# Tuning a nanobody against glutathione S-transferase

Target, glutathione S-transferase from Actinomycetes: MSRIYHLAEPADWAAAQRSGAYRISTRGRSLEDEGFIHASDEHQWPVVRRSFYADVAGDLLLLEIDPDLLSHQVIREVGNPETGEEFPHIYGPITPGAVVAVRTIRAPHDGVGQPAAPVG

Starting nanobody, numbered sequentially along its chain: QLQLVESGGGLVQAGGSMRLSCAASGTISSTKMGWHRQAPGKQRELVARINRATTKYDDSVKGRFTISRDNTKNTVYLQMNSLKVEDTAVYYCAAEFHVLGEGPGDIEYWGQGTQVTVSS

Computed backbone of the complex, before any changes:
């Protein structure tokens, strides 16, 4: 399967490396609350960054995940019922071993003064 | 467009039981589903929520109400036991999407509601 991506706050990622399980679905929402962890295809994560993390003052981490290394299902589902846009949903915690690359994404995240990225 | 239709409401004596049903026009297995209620003159409040992993309840109904899901019938239920006069409200079924793409972020679909009246 293609690589999938997740924006993480650094403290949450550090905690997951200690515990062996990453359980944050999106900013402010847990796996328990949402029922799955929100992930993105490569073209989708820049939009997620500016839409949901714009007011985050610190840097973010972009987790690049190999779905074949996950212990739980990745199901592509409609994430936006008005447009039909699908997103990968991870139905369980992310084990750190499934994260094959981590990239620092420098604040600010609001896209001000930056060209808009193509998004789907 | 996802459509939600509630049924099962009516008049019940205090101490009694009632089961509400919410039929969805589409697949809801991955969707966060909830029951909300609105008493006269009050704001709509969450009563119970179910996702693939967990359930949540408002403190005022814990131990008395149970939310459940039958994915083969695309139906969510609210079993209400030990009903009190203060449970009187219009009960609404809701489906929630936390949209990561461009757009408003959260999208909610609502049923039209079913009246529950608990008499003393």
């Amino acid at each position: 399967m293609s690589r999938i991506y997740h924006l993480a706050e650094p403290a949450d990622w550090a905690a997951a490396q200690r515990s062996g399980a990453y359980r944050i679905s999106t900013r402010g929402r847990s796996l328990e609350d949402e029922g799955f962890i929100h992930a993105s295809d490569e073209h989708q994560w820049p939009v997620v960054r500016r839409s949901f993390y714009a007011d985050v003052a610190g840097d973010l981490l972009l987790l690049e995940i190999d779905p074949d290394l996950l212990s739980h299902q990745v199901i592509r589902e409609v994430g936006n019922p008005e447009t039909g846009e699908e997103f990968p949903h991870i139905y369980g915690p992310i084990t750190p071993g499934a994260v094959v690359a981590v990239r620092t994404i420098r604040a600010p995240h609001d896209g001000v003064g930056q060209p808009a990225a193509p998004v789907g | 467009q996802l459509q939600l239709v509630e049924s099962g409401g009516g008049l019940v004596q205090a101490g009694g039981s009632m089961r509400l049903s919410c039929a969805a026009s589409g697949t809801i297995s991955s969707t966060k589903m909830g029951w909300h209620r609105q008493a006269p003159g009050k704001q709509r409040e969450l009563v119970a929520r179910i996702n693939r992993a967990t359930t949540k309840y408002d403190d005022s109904v814990k131990g008395r109400f149970t939310i459940s899901r039958d994915n083969t019938k695309n139906t969510v239920y609210l079993q209400m036991n030990s009903l009190k006069v203060e449970d009187t409200a219009v009960y609404y079924c809701a489906a929630e999407f936390h949209v990561l793409g461009e757009g408003p972020g959260d999208i909610e679909y609502w049923g039209q509601g079913t009246q529950v009246t608990v008499s003393s």

All structures and binding outcomes here are computed predictions, not experimental measurements.

## Candidate 1

In the binder's CDR3, V99 rests against target N80 and Y109 against target P81. Do V99N and Y109M leave binding intact?

Prediction: No, they impair modelled binding, and no reliable pose emerges. Either substitution may disturb the fit against this target loop.

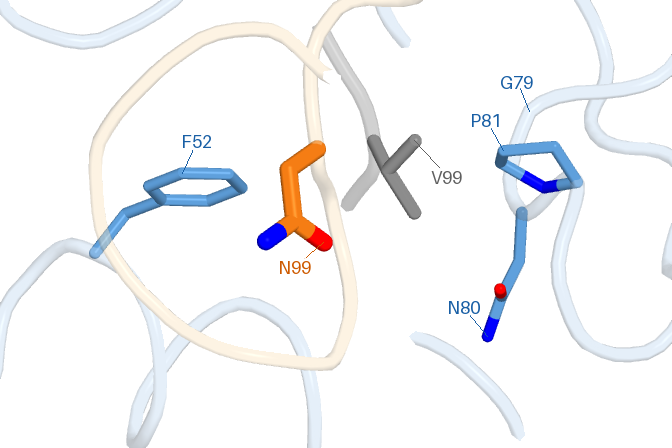
V99N near target N80 and P81, with the old side chain gray, the new one orange and target residues blue. Here and below, any dashes link polar atoms that lie close in one sampled model; the text goes by what most predictions agree on, which may be fewer bonds.

## Candidate 2

Binder T31 in CDR1 has no steady partner, while F97 in CDR3 touches target P81. Is binding lost with T31P and F97W?

Prediction: No, predicted binding improves, making this the running best. P31 meets target F36 and E77, while W97 covers target G79 and P81 and hydrogen-bonds to the V78 backbone. Tryptophan offers a donor that phenylalanine lacks, though both substitutions may contribute.

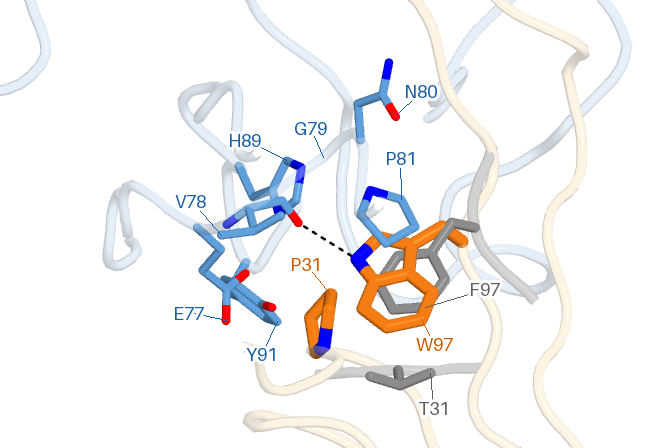
F97W and T31P near target E77, V78, G79 and P81.

## Candidate 3

Binder K32 and R52 form salt bridges with target E34 and E77, respectively, and W97 bonds to target V78. Suppose someone swaps in K32H, R52N and W97I. Is that an upgrade?

Prediction: No, a large computed downgrade, with no dependable pose. Removing positive charges and the indole donor together probably costs important polar contacts.

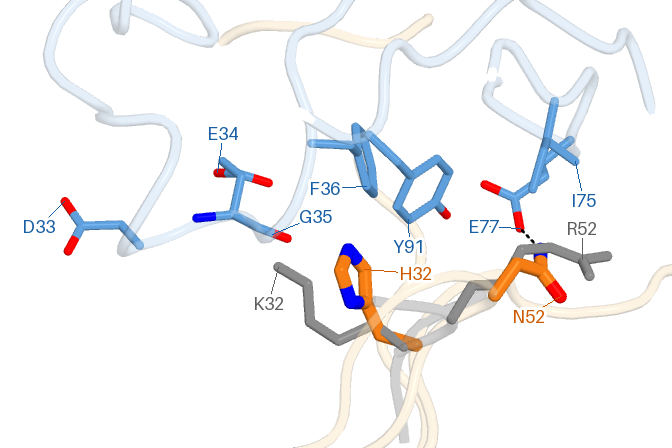
R52N and K32H near target E34, E77 and Y91.

## Candidate 4

Binder A53 in CDR2 touches target Y91, and L100 in CDR3 sits among target H38, V48, F52 and F87. Do A53V and L100G enhance binding?

Prediction: No, expected binding is about the same. V53 still meets Y91, while G100 only grazes the pocket. New hydrogen bonds from binder K32 and H98 to target E34 may offset the lost packing.

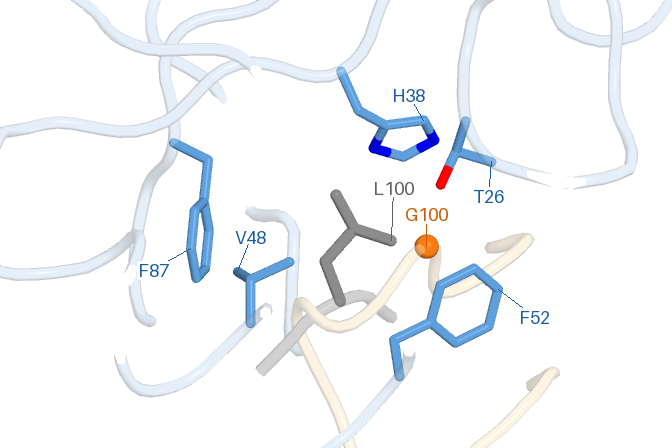
L100G among target H38, V48, F52 and F87.

## Candidate 5

Binder K56 in CDR2 brushes target E32 and D33, and V99 leans on target N80. How would you characterise the effect of K56L and V99M?

Prediction: Unfavourable, as modelled binding suffers. The pose is too uncertain for contacts to explain why.

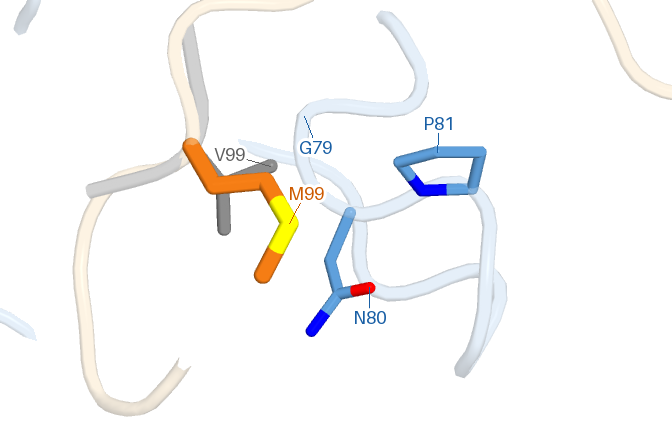
V99M beside target G79, N80 and P81.

## Candidate 6

Binder I28 and W97 both touch target P81, while P31 lies against target F36 and E77. Do I28F, P31R and W97M leave binding intact?

Prediction: No, they severely impair predicted binding, leaving no trustworthy pose. Losing the proline and tryptophan that arrived together is a plausible cause.

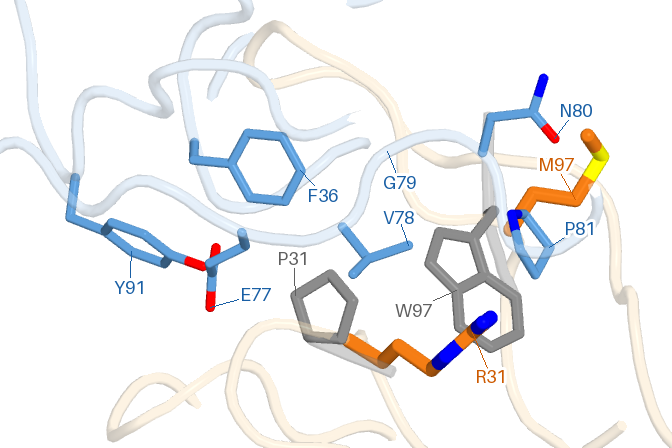
P31R and W97M, laid onto the earlier design's pose, near target F36, E77 and P81.

## Candidate 7

Binder R49 hydrogen-bonds to the target's D33 backbone, while binder H98 bonds to target R29 and touches F52. Is binding lost with R49K and H98F?

Prediction: No, computed binding is roughly preserved, and the running best stands. K49 scarcely reaches D33, but F98 contacts target T26, R29, H38 and F52, perhaps trading hydrogen bonding for packing.

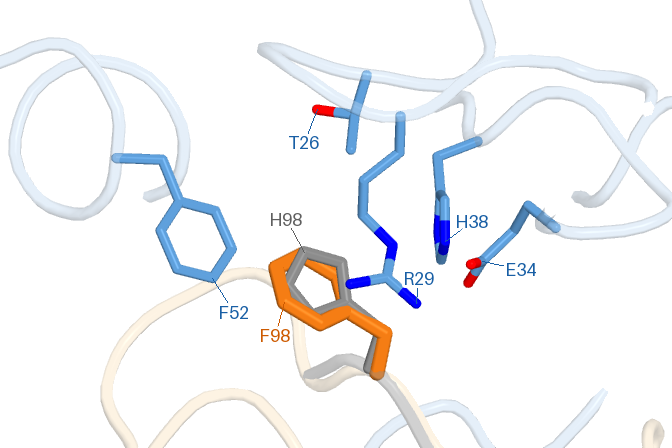
H98F among target T26, R29, H38 and F52.

## Candidate 8

Binder S30 lacks a steady contact, and L100 occupies the pocket of target H38, V48, F52 and F87. Would swapping in S30A and L100Y be an upgrade?

Prediction: Yes, a predicted upgrade, and both substitutions carry forward. Y100 keeps leucine's partners and adds target T26 and A39. Since A30 still lacks a partner, fuller occupation of this aromatic pocket is a likely, though unisolated, explanation.

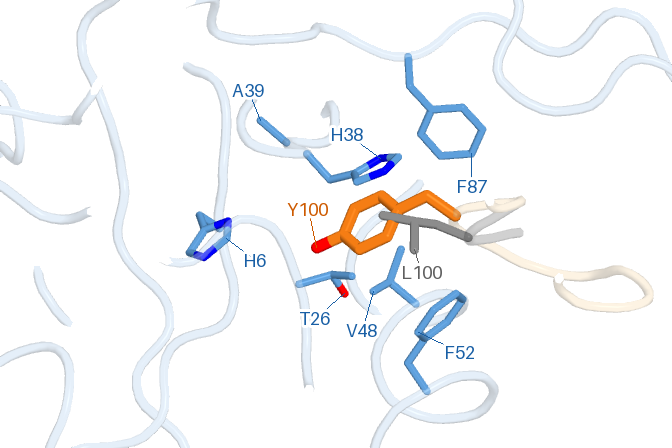
L100Y among target T26, H38, A39, V48, F52 and F87.

## Candidate 9

Binder I28 in CDR1 touches target P81, and V99 touches target N80. Does the variant with I28Y and V99Q enhance binding?

Prediction: No, it reduces modelled binding. Y28 adds target V78 and G84, and Q99 adds target E82. However, binder K32 loses its hydrogen bond to the target's E34 backbone and binder Y100 loses target A39, suggesting a shifted fit.

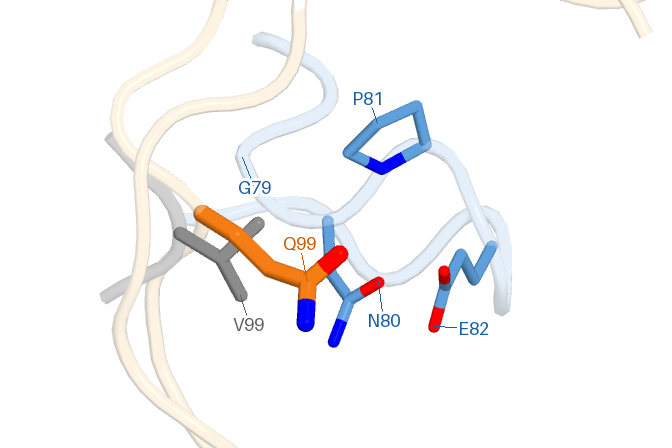
V99Q beside target N80, P81 and E82.

## Candidate 10

Binder I28 touches target P81, R52 meets target I75, E77 and Y91, A53 also meets Y91, and E102 bonds through its backbone to target N80. What is the effect of I28Y, R52A, A53V and E102S?

Prediction: Favourable, as expected binding improves, giving a new running best. Y28 spreads over target V78, P81, T83 and G84. A52 and V53 touch Y91, and S102 keeps the backbone bond. Broader loop coverage may outweigh the lost E77 salt bridge, but no substitution is isolated.

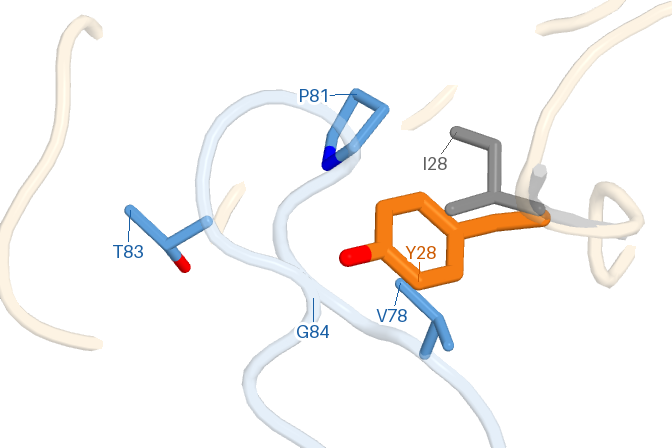
I28Y against target V78, P81, T83 and G84.

## Candidate 11

Binder Y28 covers the target's P81 loop, P31 meets target F36, E77 and H89, Y100 fills the pocket, and S102 bonds to target N80. Do Y28S, P31N, Y100F and S102M leave binding intact?

Prediction: No, they greatly impair computed binding. S28 and M102 lack steady partners, N31 keeps only E77, and F100 loses target T26, A39 and F52. The losses probably add up.

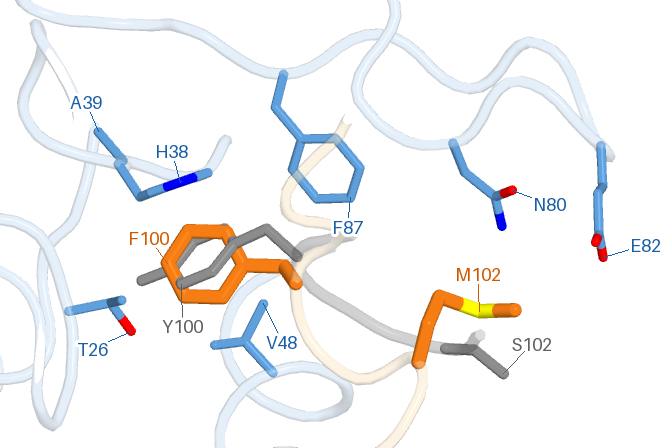
Y100F and S102M near target H38, V48, N80 and F87.

## Candidate 12

Binder N51, H98 and G101 hydrogen-bond to target G35, R29 and S51, respectively, while P104 grazes target E82. Is binding lost with N51H, H98Y, G101L and P104R?

Prediction: Yes, predicted binding declines. H51 bonds to the target's E34 backbone and R104 forms a salt bridge with E82, but hydrogen bonds to target R29, S51 and N80 disappear. Bulkier residues may distort CDR3.

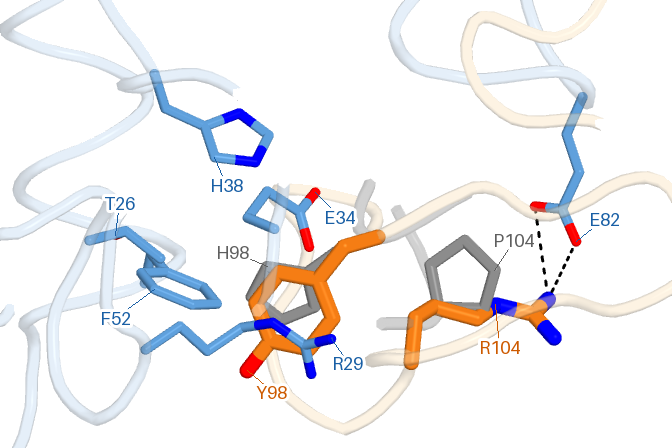
H98Y and P104R near target R29, F52 and E82.

## Candidate 13

Binder Y28 spans the target's P81 loop, and the G101 backbone bonds to target S51. Suppose Y28F and G101E go in. Is that an upgrade?

Prediction: No, more of a wash in the model, so neither is kept. F28 loses target T83 and G84. E101 keeps the S51 bond and adds one to target N80, but approaches the target's like-charged E85. These effects may cancel.

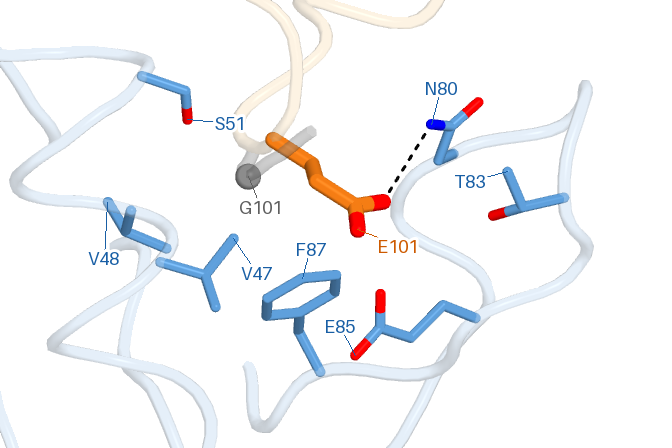
G101E near target S51, N80 and E85.

## Candidate 14

Binder Y28 again covers the P81 loop, with G101 bonded to target S51. Do Y28N and G101Y enhance binding?

Prediction: No, they reduce expected binding. N28 retains only target V78, and Y101 merely skims S51. Losing both ring packing and the backbone bond is a likely cause.

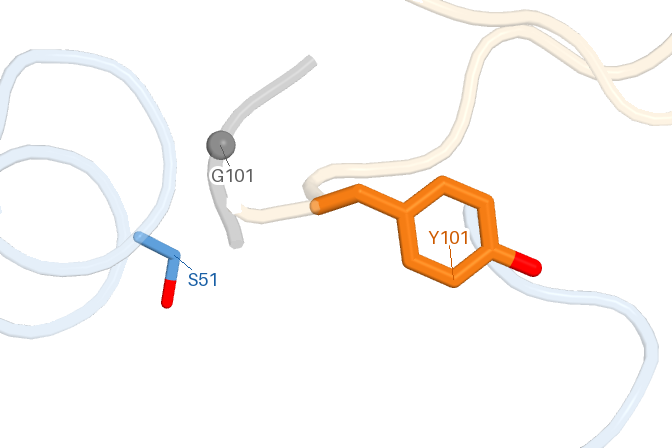
G101Y beside target S51, with the old binder laid onto the new pose.

## Candidate 15

Binder S29 and E108 have no steady partners, while the S102 backbone bonds to target N80. How do S29I, S102G and E108T affect binding?

Prediction: Favourably, as modelled binding improves, and this becomes the running best. G102 takes over the bond to target S51 from G101, I29 brushes target V78, and T108 stays unengaged. Binder H98 gains target H38. Glycine may let CDR3 settle, though the contacts offer no clear explanation.

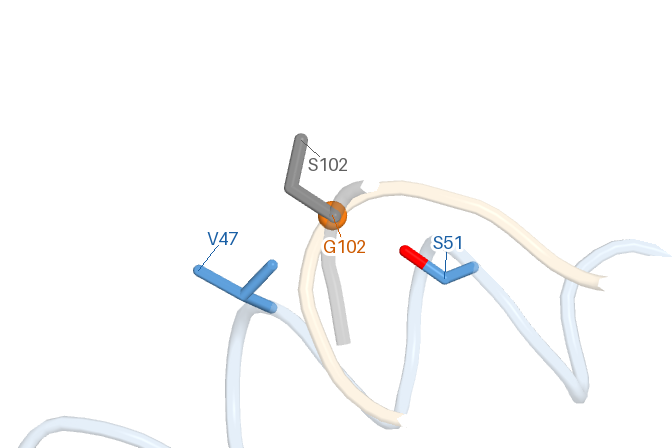
S102G near target V47 and S51.

## Candidate 16

Binder N51 and A52 touch target Y91, and D106 forms a salt bridge with target R29. Do N51W, A52L and D106W leave binding intact?

Prediction: No, they sharply impair predicted binding. W51 adds target E34, G35 and F36, L52 moves to target I75, and W106 rests on R29 without pairing its charge. The lost salt bridge or crowding in CDR2 may outweigh the added packing.

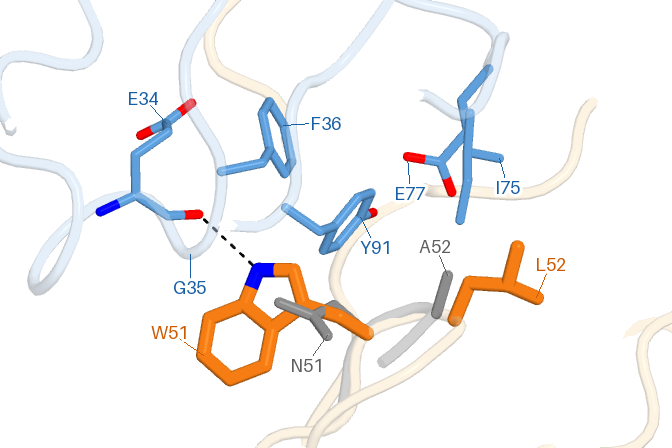
N51W and A52L near target E34, F36, I75 and Y91.

## What this target wants

The overall best is candidate 15, predicted to bind far better than the start, with a confidently modelled interface: QLQLVESGGGLVQAGGSMRLSCAASGTYIAPKMGWHRQAPGKQRELVARINAVTTKYDDSVKGRFTISRDNTKNTVYLQMNSLKVEDTAVYYCAAEWHVYGGGPGDITYWGQGTQVTVSS

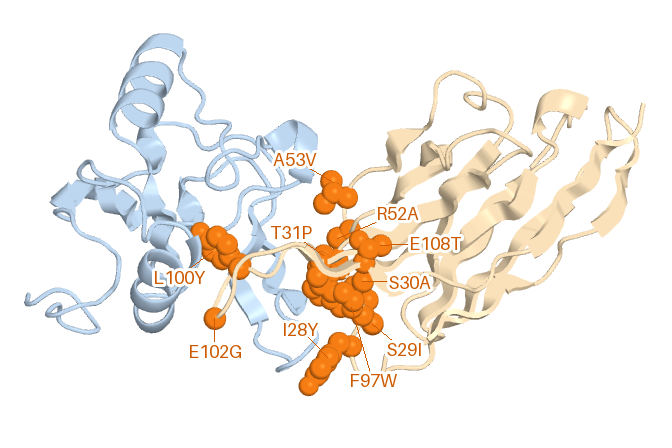
The final complex, with the target pale blue, the binder pale orange and side chains that differ from the start as orange spheres.

The predictions favor aromatic side chains at two sites: binder Y100 in the pocket around target H38, V48, F52 and F87, and binder Y28 and W97 along the target's V78 to G84 stretch. Binder V99, I107 and Y109 also line that stretch. There is some latitude, since variants carrying F28 or G100 hold level with their running bests.

They also favor matched charges, with binder K32 facing target E34 and binder D106 facing target R29, which also hydrogen-bonds to binder H98. Compact binder residues suit the remaining sites: P31 against target F36 and E77, N51, A52 and V53 around target Y91, and G102 beside target S51.

The predictions disfavor replacing binder V99, P31 or W97, removing those charge pairs, enlarging N51, or putting leucine or tyrosine at 101. Each warning comes from combined substitutions, so the blame on any one residue remains an inference.